# Binder swaps against a Sulfurisphaera tokodaii H protein

The target is probable glycine cleavage system H protein 2 from Sulfurisphaera tokodaii.

Target sequence: MANVSNCEIPENLLYFIEGKNTVWAKQEAPDVIVVGITDIAQTMAGKVVKVRLKKKGTKVERGKPVATMESGKWAGPVPAPASGEIIDVNPDVEKNPVLVNQDPYGKGWLVKMKVNNPEELKQLVTGSAAVSKLTELINSEKLQCKRL

Starting binder sequence: DDDDYYDVIVIFRDENGRLQRRRRRFKFDDFFRDVRDYLERKGVPEDAKVLIVFDSGRVYGALLSDIYDDGIRFEVEIDSPDEDLEEIVENFFR

Here is the predicted structure of the unmutated complex.
Amino acid sequence: MANVSNCEIPENLLYFIEGKNTVWAKQEAPDVIVVGITDIAQTMAGKVVKVRLKKKGTKVERGKPVATMESGKWAGPVPAPASGEIIDVNPDVEKNPVLVNQDPYGKGWLVKMKVNNPEELKQLVTGSAAVSKLTELINSEKLQCKRL
Amino acid sequence: DDDDYYDVIVIFRDENGRLQRRRRRFKFDDFFRDVRDYLERKGVPEDAKVLIVFDSGRVYGALLSDIYDDGIRFEVEIDSPDEDLEEIVENFFR
């Protein structure tokens, strides 16, 4: 577990880093991932007041939203880290959006996806490379993470 | 399917300076891009104020220049539920 400016960066996750709303993927099977937003993204968003998830069974292309979020300072999409199908959704985050801020890597998970082509996951960033890229974002935003 | 769309009210000044309120449906997948494209087609300049009333009931204010494919950063603090929409509109657009 890396920590940069109080931002937690699990080194065992895959990261989709194509904007400020950075996304983590946890591989649970060769073609199954759990998806959420990072400690960095939840900090930048501020208190999340609304989460809208794609429904179970929906097919989503990489880069298209699996969810959208609203806070007092921001509204934006959560991009799919890979193309696939939504196979599970977190009912708790729609009822209690602040879970995204409180436990972004745990209870704040958003969806599970069955990935069309597991080789696509190799395009995601992990380990020391992910820490390096996310540190660049932390530094450029002059970010100090906090959880609610 | 209604879950694939946002229903919003977009509030802006048109090219004649008149305040417009437009109920619009935008696809979930392209919402942030499409709301920006709509306002551009209405002639809203980059430095102009816009309000977006989300179907959640939340009201957000931004400059057109702050609307991107990957989200909207809001410039306006939206008051508690006690403030009605007309007061918000008047204060934001003065």

All structures and binding effects described here were predicted by computation, not measured in a laboratory.

## Round 1: F28Y + I72G

The binder's Phe28 lay against target Arg52, Lys54, Pro65, Ala67 and Thr68, while its Ile72 formed a backbone hydrogen bond with target Ala75. The F28Y + I72G variant's predicted affinity sank far below that of the starting design, which remained the baseline. No reliable binding arrangement emerged. An added hydroxyl or a more flexible loop could have been responsible.

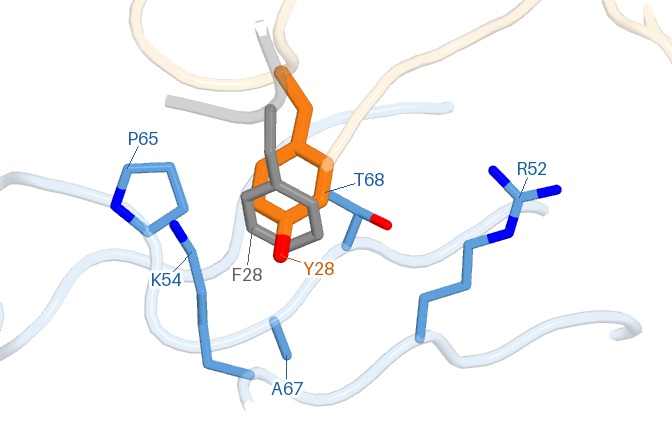
F28Y near target Arg52, Lys54, Pro65, Ala67 and Thr68, with the old side chain gray, the new one orange and target residues blue. Only one of the repeated predictions is pictured each time, with dashes for its possible hydrogen bonds; a bond that most other predictions lack is treated as absent in the text.

## Round 2: R73E + F74G

Binder Arg73 grazed target Met44, Lys73 and Trp74. Binder Phe74 paired its backbone with target Lys73 and rested on Lys73, Trp74 and Ala75. With R73E + F74G present, modelled binding appeared essentially unaffected, and the baseline stood. Glu73 formed a salt bridge with target Lys20, and Gly74 only brushed Lys73. Binder Tyr60 and Asp70 picked up contacts with target Trp74, perhaps offsetting the missing ring.

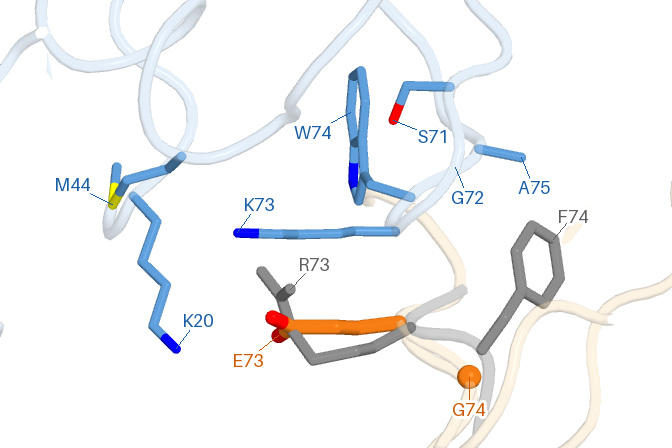
R73E and F74G near target Lys20, Met44, Lys73, Trp74 and Ala75.

## Round 3: V76L

The binder's loop residue Val76 had no lasting contact with the target. For predicted binding, V76L was strongly detrimental and was discarded. Leu76 made no steady contact either, but binder Tyr6 lost its packing against target Thr68, and binder Phe32 left Gly76 and Pro77. The longer side chain may have reshaped the binder and displaced these aromatic residues.

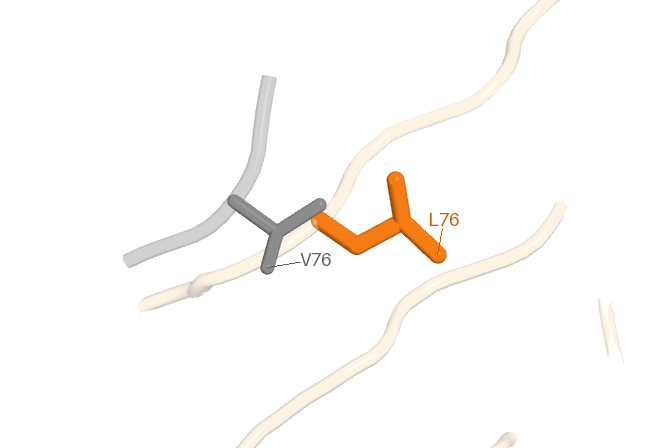
V76L, with no target residue near enough to draw.

## Round 4: D4N + D29N

Binder Asp4 made no steady target contact, whereas Asp29 formed a salt bridge with target Lys54 and touched Pro65. Under D4N + D29N, computed binding was worse, so both aspartates stayed. Asn4 skimmed Lys54, and Asn29 replaced the salt bridge with a hydrogen bond. Removing negative charge beside this lysine plausibly weakened the attraction, although the swaps were not separated.

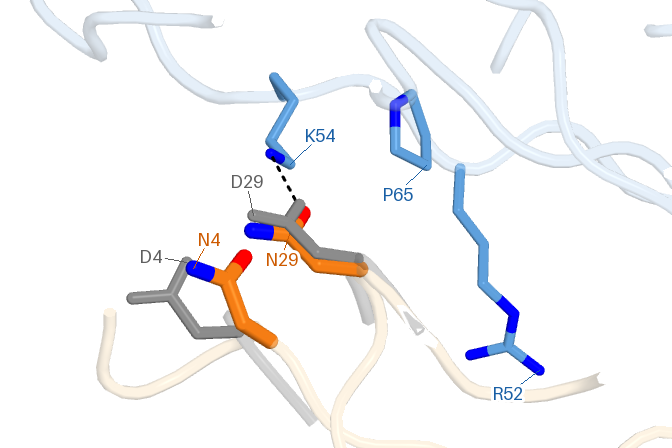
D4N and D29N near target Arg52, Lys54 and Pro65.

## Round 5: F74G

This swap, now made alone, removed the binder ring lying on target Lys73, Trp74 and Ala75. The variant's predicted affinity stayed about level with the baseline, which was retained. Gly74 kept the backbone hydrogen bond to Lys73, binder Tyr60 gained contact with Trp74 and Ala75, and binder Asp70 bonded to Trp74. The ring seemed dispensable, probably because its neighbors could compensate.

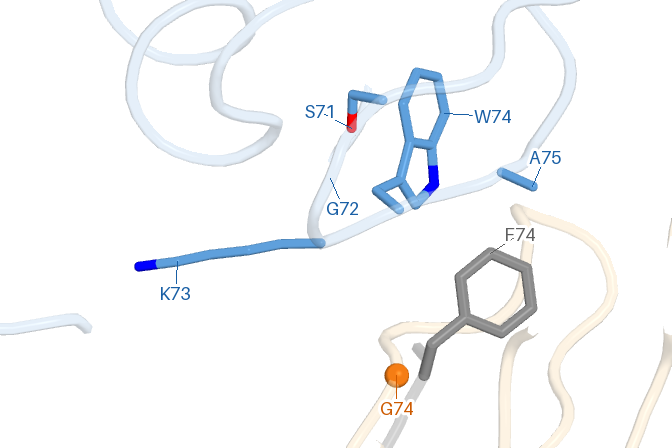
F74G beside the target stretch from Ser71 to Ala75.

## Round 6: V10L + Y68T

Neither Val10, in the binder's first strand, nor Tyr68, in a binder loop, touched the target consistently. In the presence of V10L + Y68T, predicted binding appeared enhanced, and this variant became the baseline. The new residues also lacked steady target contacts, so the interface did not explain the gain. An effect on the binder's own fold was possible.

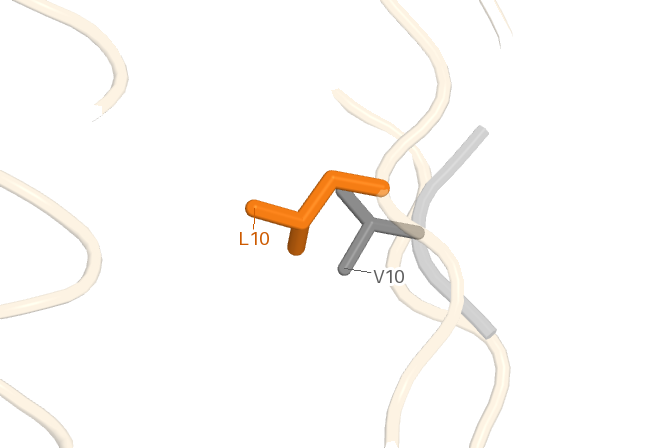
V10L, with no target residue within drawing range.

## Round 7: D70M + F74L

Binder Asp70 hydrogen-bonded through its backbone to target Asn21, and binder Phe74 still covered target Lys73, Trp74 and Ala75. As far as modelled binding went, D70M + F74L was detrimental and was dropped. Met70 leaned on target Asn21 and Pro79 without the hydrogen bond, while Leu74 kept most of the ring's contacts. Since position 74 had tolerated glycine, suspicion fell on methionine beside a polar target loop, though leucine could not be cleared.

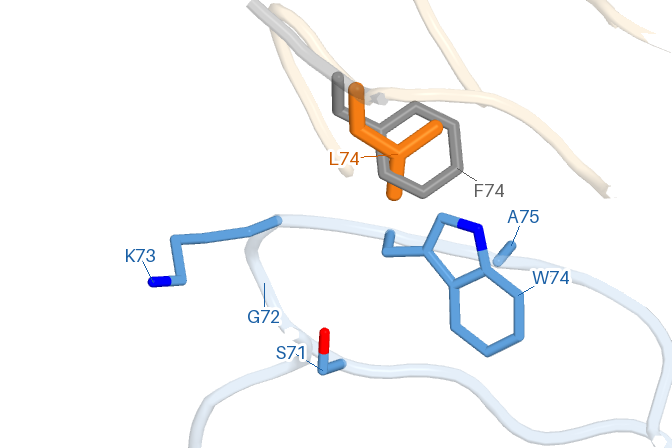
F74L near target Lys73, Trp74 and Ala75.

## Round 8: D30L + F32Y + I72F

Binder Asp30 formed a salt bridge with target Lys64, Phe32 lay across target Ala75, Gly76 and Pro77, and Ile72 paired with the Ala75 backbone. Under D30L + F32Y + I72F, predicted binding was much worse, leaving the baseline unchanged. Leu30 scarcely reached Lys64 and Tyr32 retained only Pro77, although Phe72 preserved the backbone bond. Losing both a charge pair and nonpolar contact probably contributed.

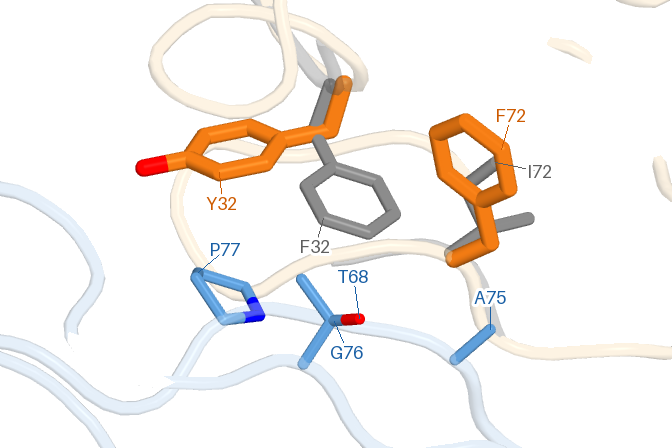
F32Y and I72F near target Thr68, Ala75, Gly76 and Pro77.

## Round 9: D70E

Binder Asp70, with its backbone bond to target Asn21, was lengthened by one methylene group. The D70E variant's computed affinity rose above the baseline, and the swap was carried forward. Glu70 kept that bond and added one to the backbone of target Lys20. The extra reach likely let the carboxylate meet a donor that aspartate had missed.

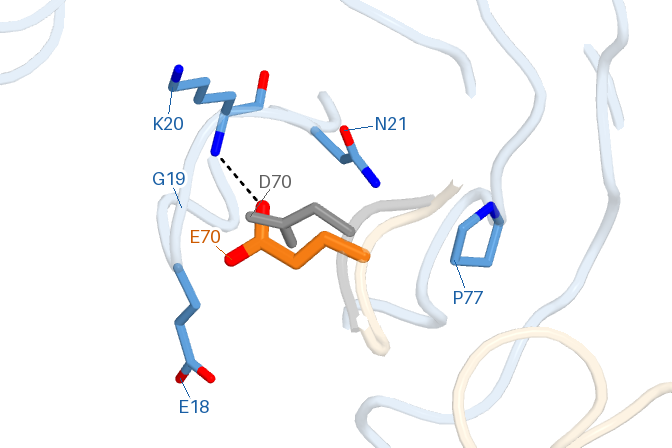
D70E beside target Glu18, Gly19, Lys20, Asn21 and Pro77.

## Round 10: G71L + I72Y

Binder Gly71 lightly touched the target strand from Trp74 to Pro77, next to the backbone bond between binder Ile72 and target Ala75. With G71L + I72Y present, predicted binding appeared greatly diminished, and the pair was rejected. The binder could not be placed with any certainty. Bulkier side chains may have crowded a loop that needed to approach the strand closely.

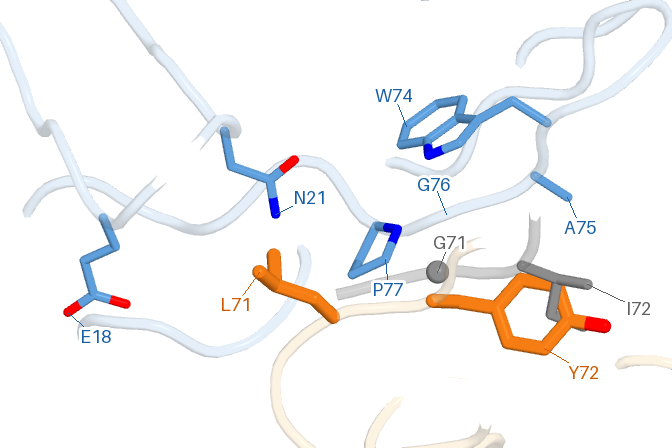
G71L and I72Y near target Asn21, Trp74, Ala75, Gly76 and Pro77.

## Round 11: Y6I + R22V + F28M

Binder Tyr6 touched and hydrogen-bonded to target Thr68, Arg22 had no steady target contact, and Phe28 occupied the patch of target Arg52, Lys54, Pro65, Ala67 and Thr68. For predicted binding, Y6I + R22V + F28M was beneficial, and all three swaps entered the baseline.

Ile6 gave up the hydrogen bond but rested on both Arg52 and Thr68. Met28 kept the ring's partners, and Val22 stayed clear of the target. Elsewhere, binder Asp55 formed a salt bridge with Arg52 and binder Phe54 reached target Ala75. Aliphatic side chains may have fitted the patch better than rings, and valine generally suits strands, but no swap could be credited individually.

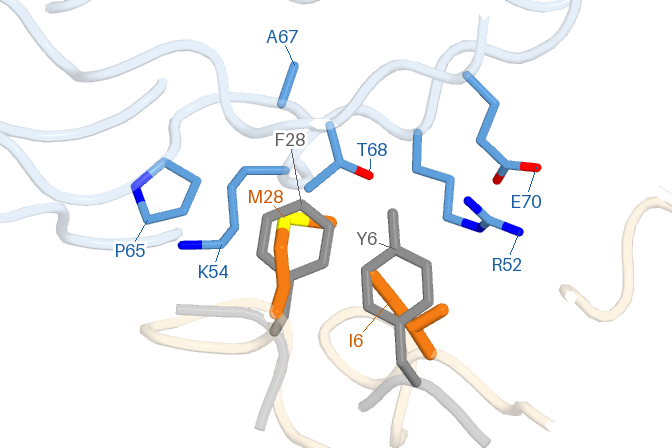
Y6I and F28M near target Arg52, Lys54, Pro65, Ala67 and Thr68.

## Round 12: M28D + F54K

Binder Met28 filled the patch around target Pro65 and Ala67, while binder Phe54 rested on target Glu70 and Ala75. Under M28D + F54K, modelled binding was worse, and neither swap was kept. Asp28 gained a salt bridge with target Arg52 but surrendered the packing, Lys54 of the binder hardly met target Glu70, and binder Ile6 lost its contacts. Complementary charge apparently could not replace the nonpolar fit.

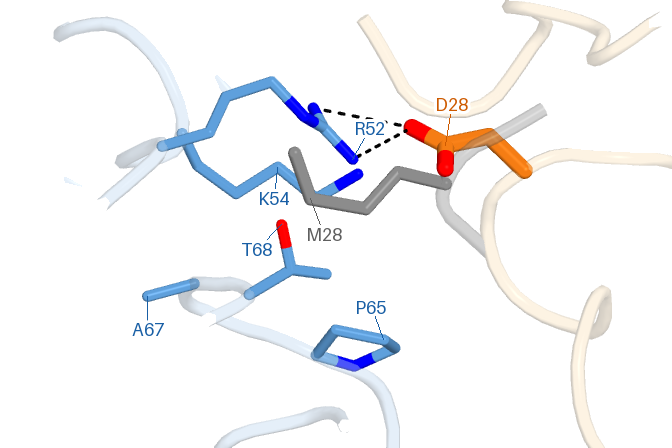
M28D near target Arg52, Lys54, Pro65, Ala67 and Thr68.

## Round 13: D29P + E77R

Binder Asp29 held its salt bridge with target Lys54. Binder Glu77 hydrogen-bonded to the backbone of target Lys47 and touched Gly72 and Lys73. The D29P + E77R variant's predicted affinity fell far below the baseline, which stood. Pro29 touched only target Pro65, while Arg77 traded the Lys47 bond for a salt bridge with target Glu70 and a bond to the Ser71 backbone. Binder Ile6 also came away from the target, suggesting a shift that the new bonds could not repay.

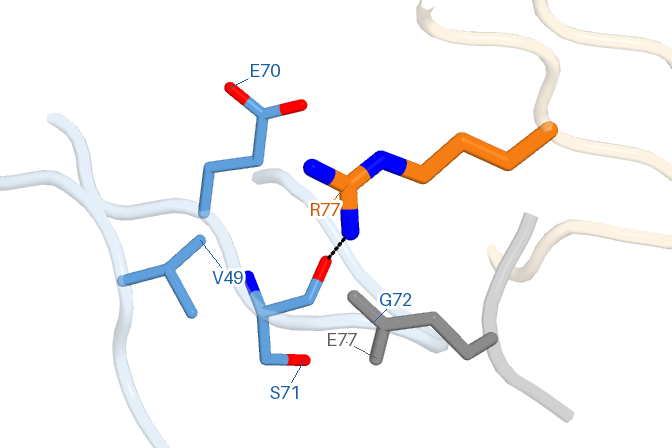
E77R near target Val49, Glu70, Ser71 and Gly72, with the old binder superimposed on the new pose.

## Round 14: Y60W

Tyr60, in the binder's fourth strand, lay on target Glu70 and Ala75 and hydrogen-bonded to the Ser71 backbone. In the presence of Y60W, computed binding appeared diminished, so tyrosine stayed. Trp60 bonded to target Glu70 and touched Ser71 and Gly72, but lost the Ser71 bond and the Ala75 contact. The binder's own Glu70 also lost its bonds to target Lys20 and Trp74, so the larger ring may have disturbed that loop.

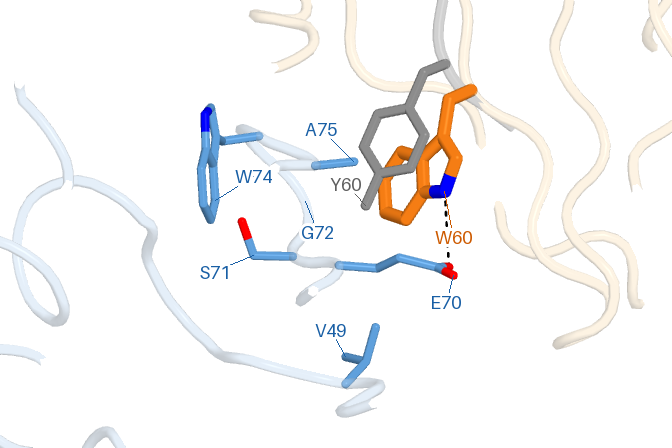
Y60W near target Glu70, Ser71, Gly72, Trp74 and Ala75.

## Round 15: E70F + I72G

Binder Glu70 touched target Gly19 and hydrogen-bonded to Lys20, Asn21 and Trp74, while binder Ile72 paired with the target Ala75 backbone. As far as predicted binding went, E70F + I72G was severely detrimental and was set aside. Phe70 rested on target Glu18 and Asn21 without those hydrogen bonds. Gly72 kept its backbone bond, so the likelier costs were the lost polar contacts and a looser loop.

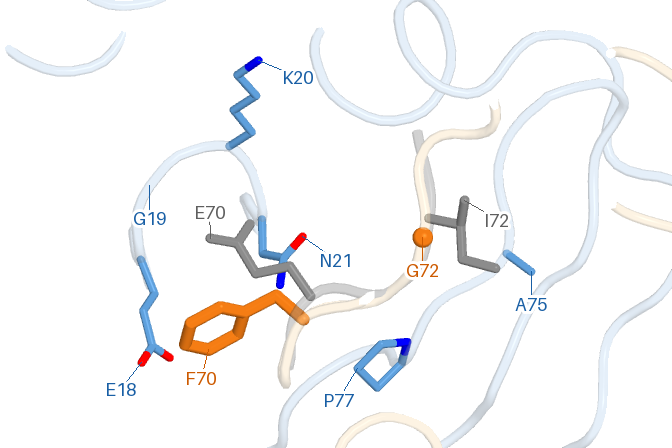
E70F and I72G near target Glu18, Gly19, Lys20, Asn21, Ala75 and Pro77.

## The final design and the target's preferences

The best design came from round 11 and carried Y6I + V10L + R22V + F28M + Y68T + D70E. Its interface was modelled with confidence, and its predicted binding was far better than that of the start.

Final binder sequence: DDDDYIDVILIFRDENGRLQRVRRRFKMDDFFRDVRDYLERKGVPEDAKVLIVFDSGRVYGALLSDITDEGIRFEVEIDSPDEDLEEIVENFFR

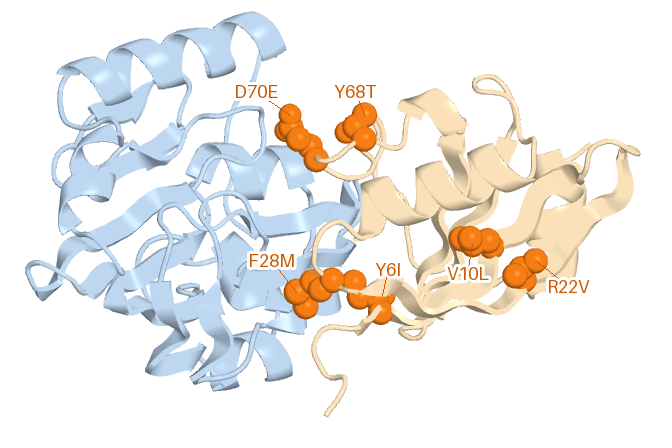
The final complex, with the target pale blue, the binder pale orange and side chains differing from the start shown as orange spheres.

The predictions favored nonpolar side chains at binder positions 6 and 28, with isoleucine and methionine covering the target patch around Arg52 and Thr68. Acidic binder residues at 3, 29, 30 and 55 complemented the surrounding target Lys55, Lys54, Lys64 and Arg52. Binder Phe32, Phe54 and Tyr60 supplied rings around target Ala75, with tyrosine preferred to tryptophan at 60.

Along the binder's loop, the predictions favored glutamate at 70, reaching the target Lys20 backbone, and retention of Glu77. Binder residues 72, 74 and 78 paired through their backbones with target Ala75, Lys73 and Gly72, and the ring at 74 was optional.

The clearest swaps to avoid were V76L and Y60W, each unfavorable alone. Predicted binding also fell whenever Ile72 or Asp29 was replaced, Gly71 was enlarged, position 70 became hydrophobic, or positions 28 and 54 became charged, although these changes were only tried in combinations.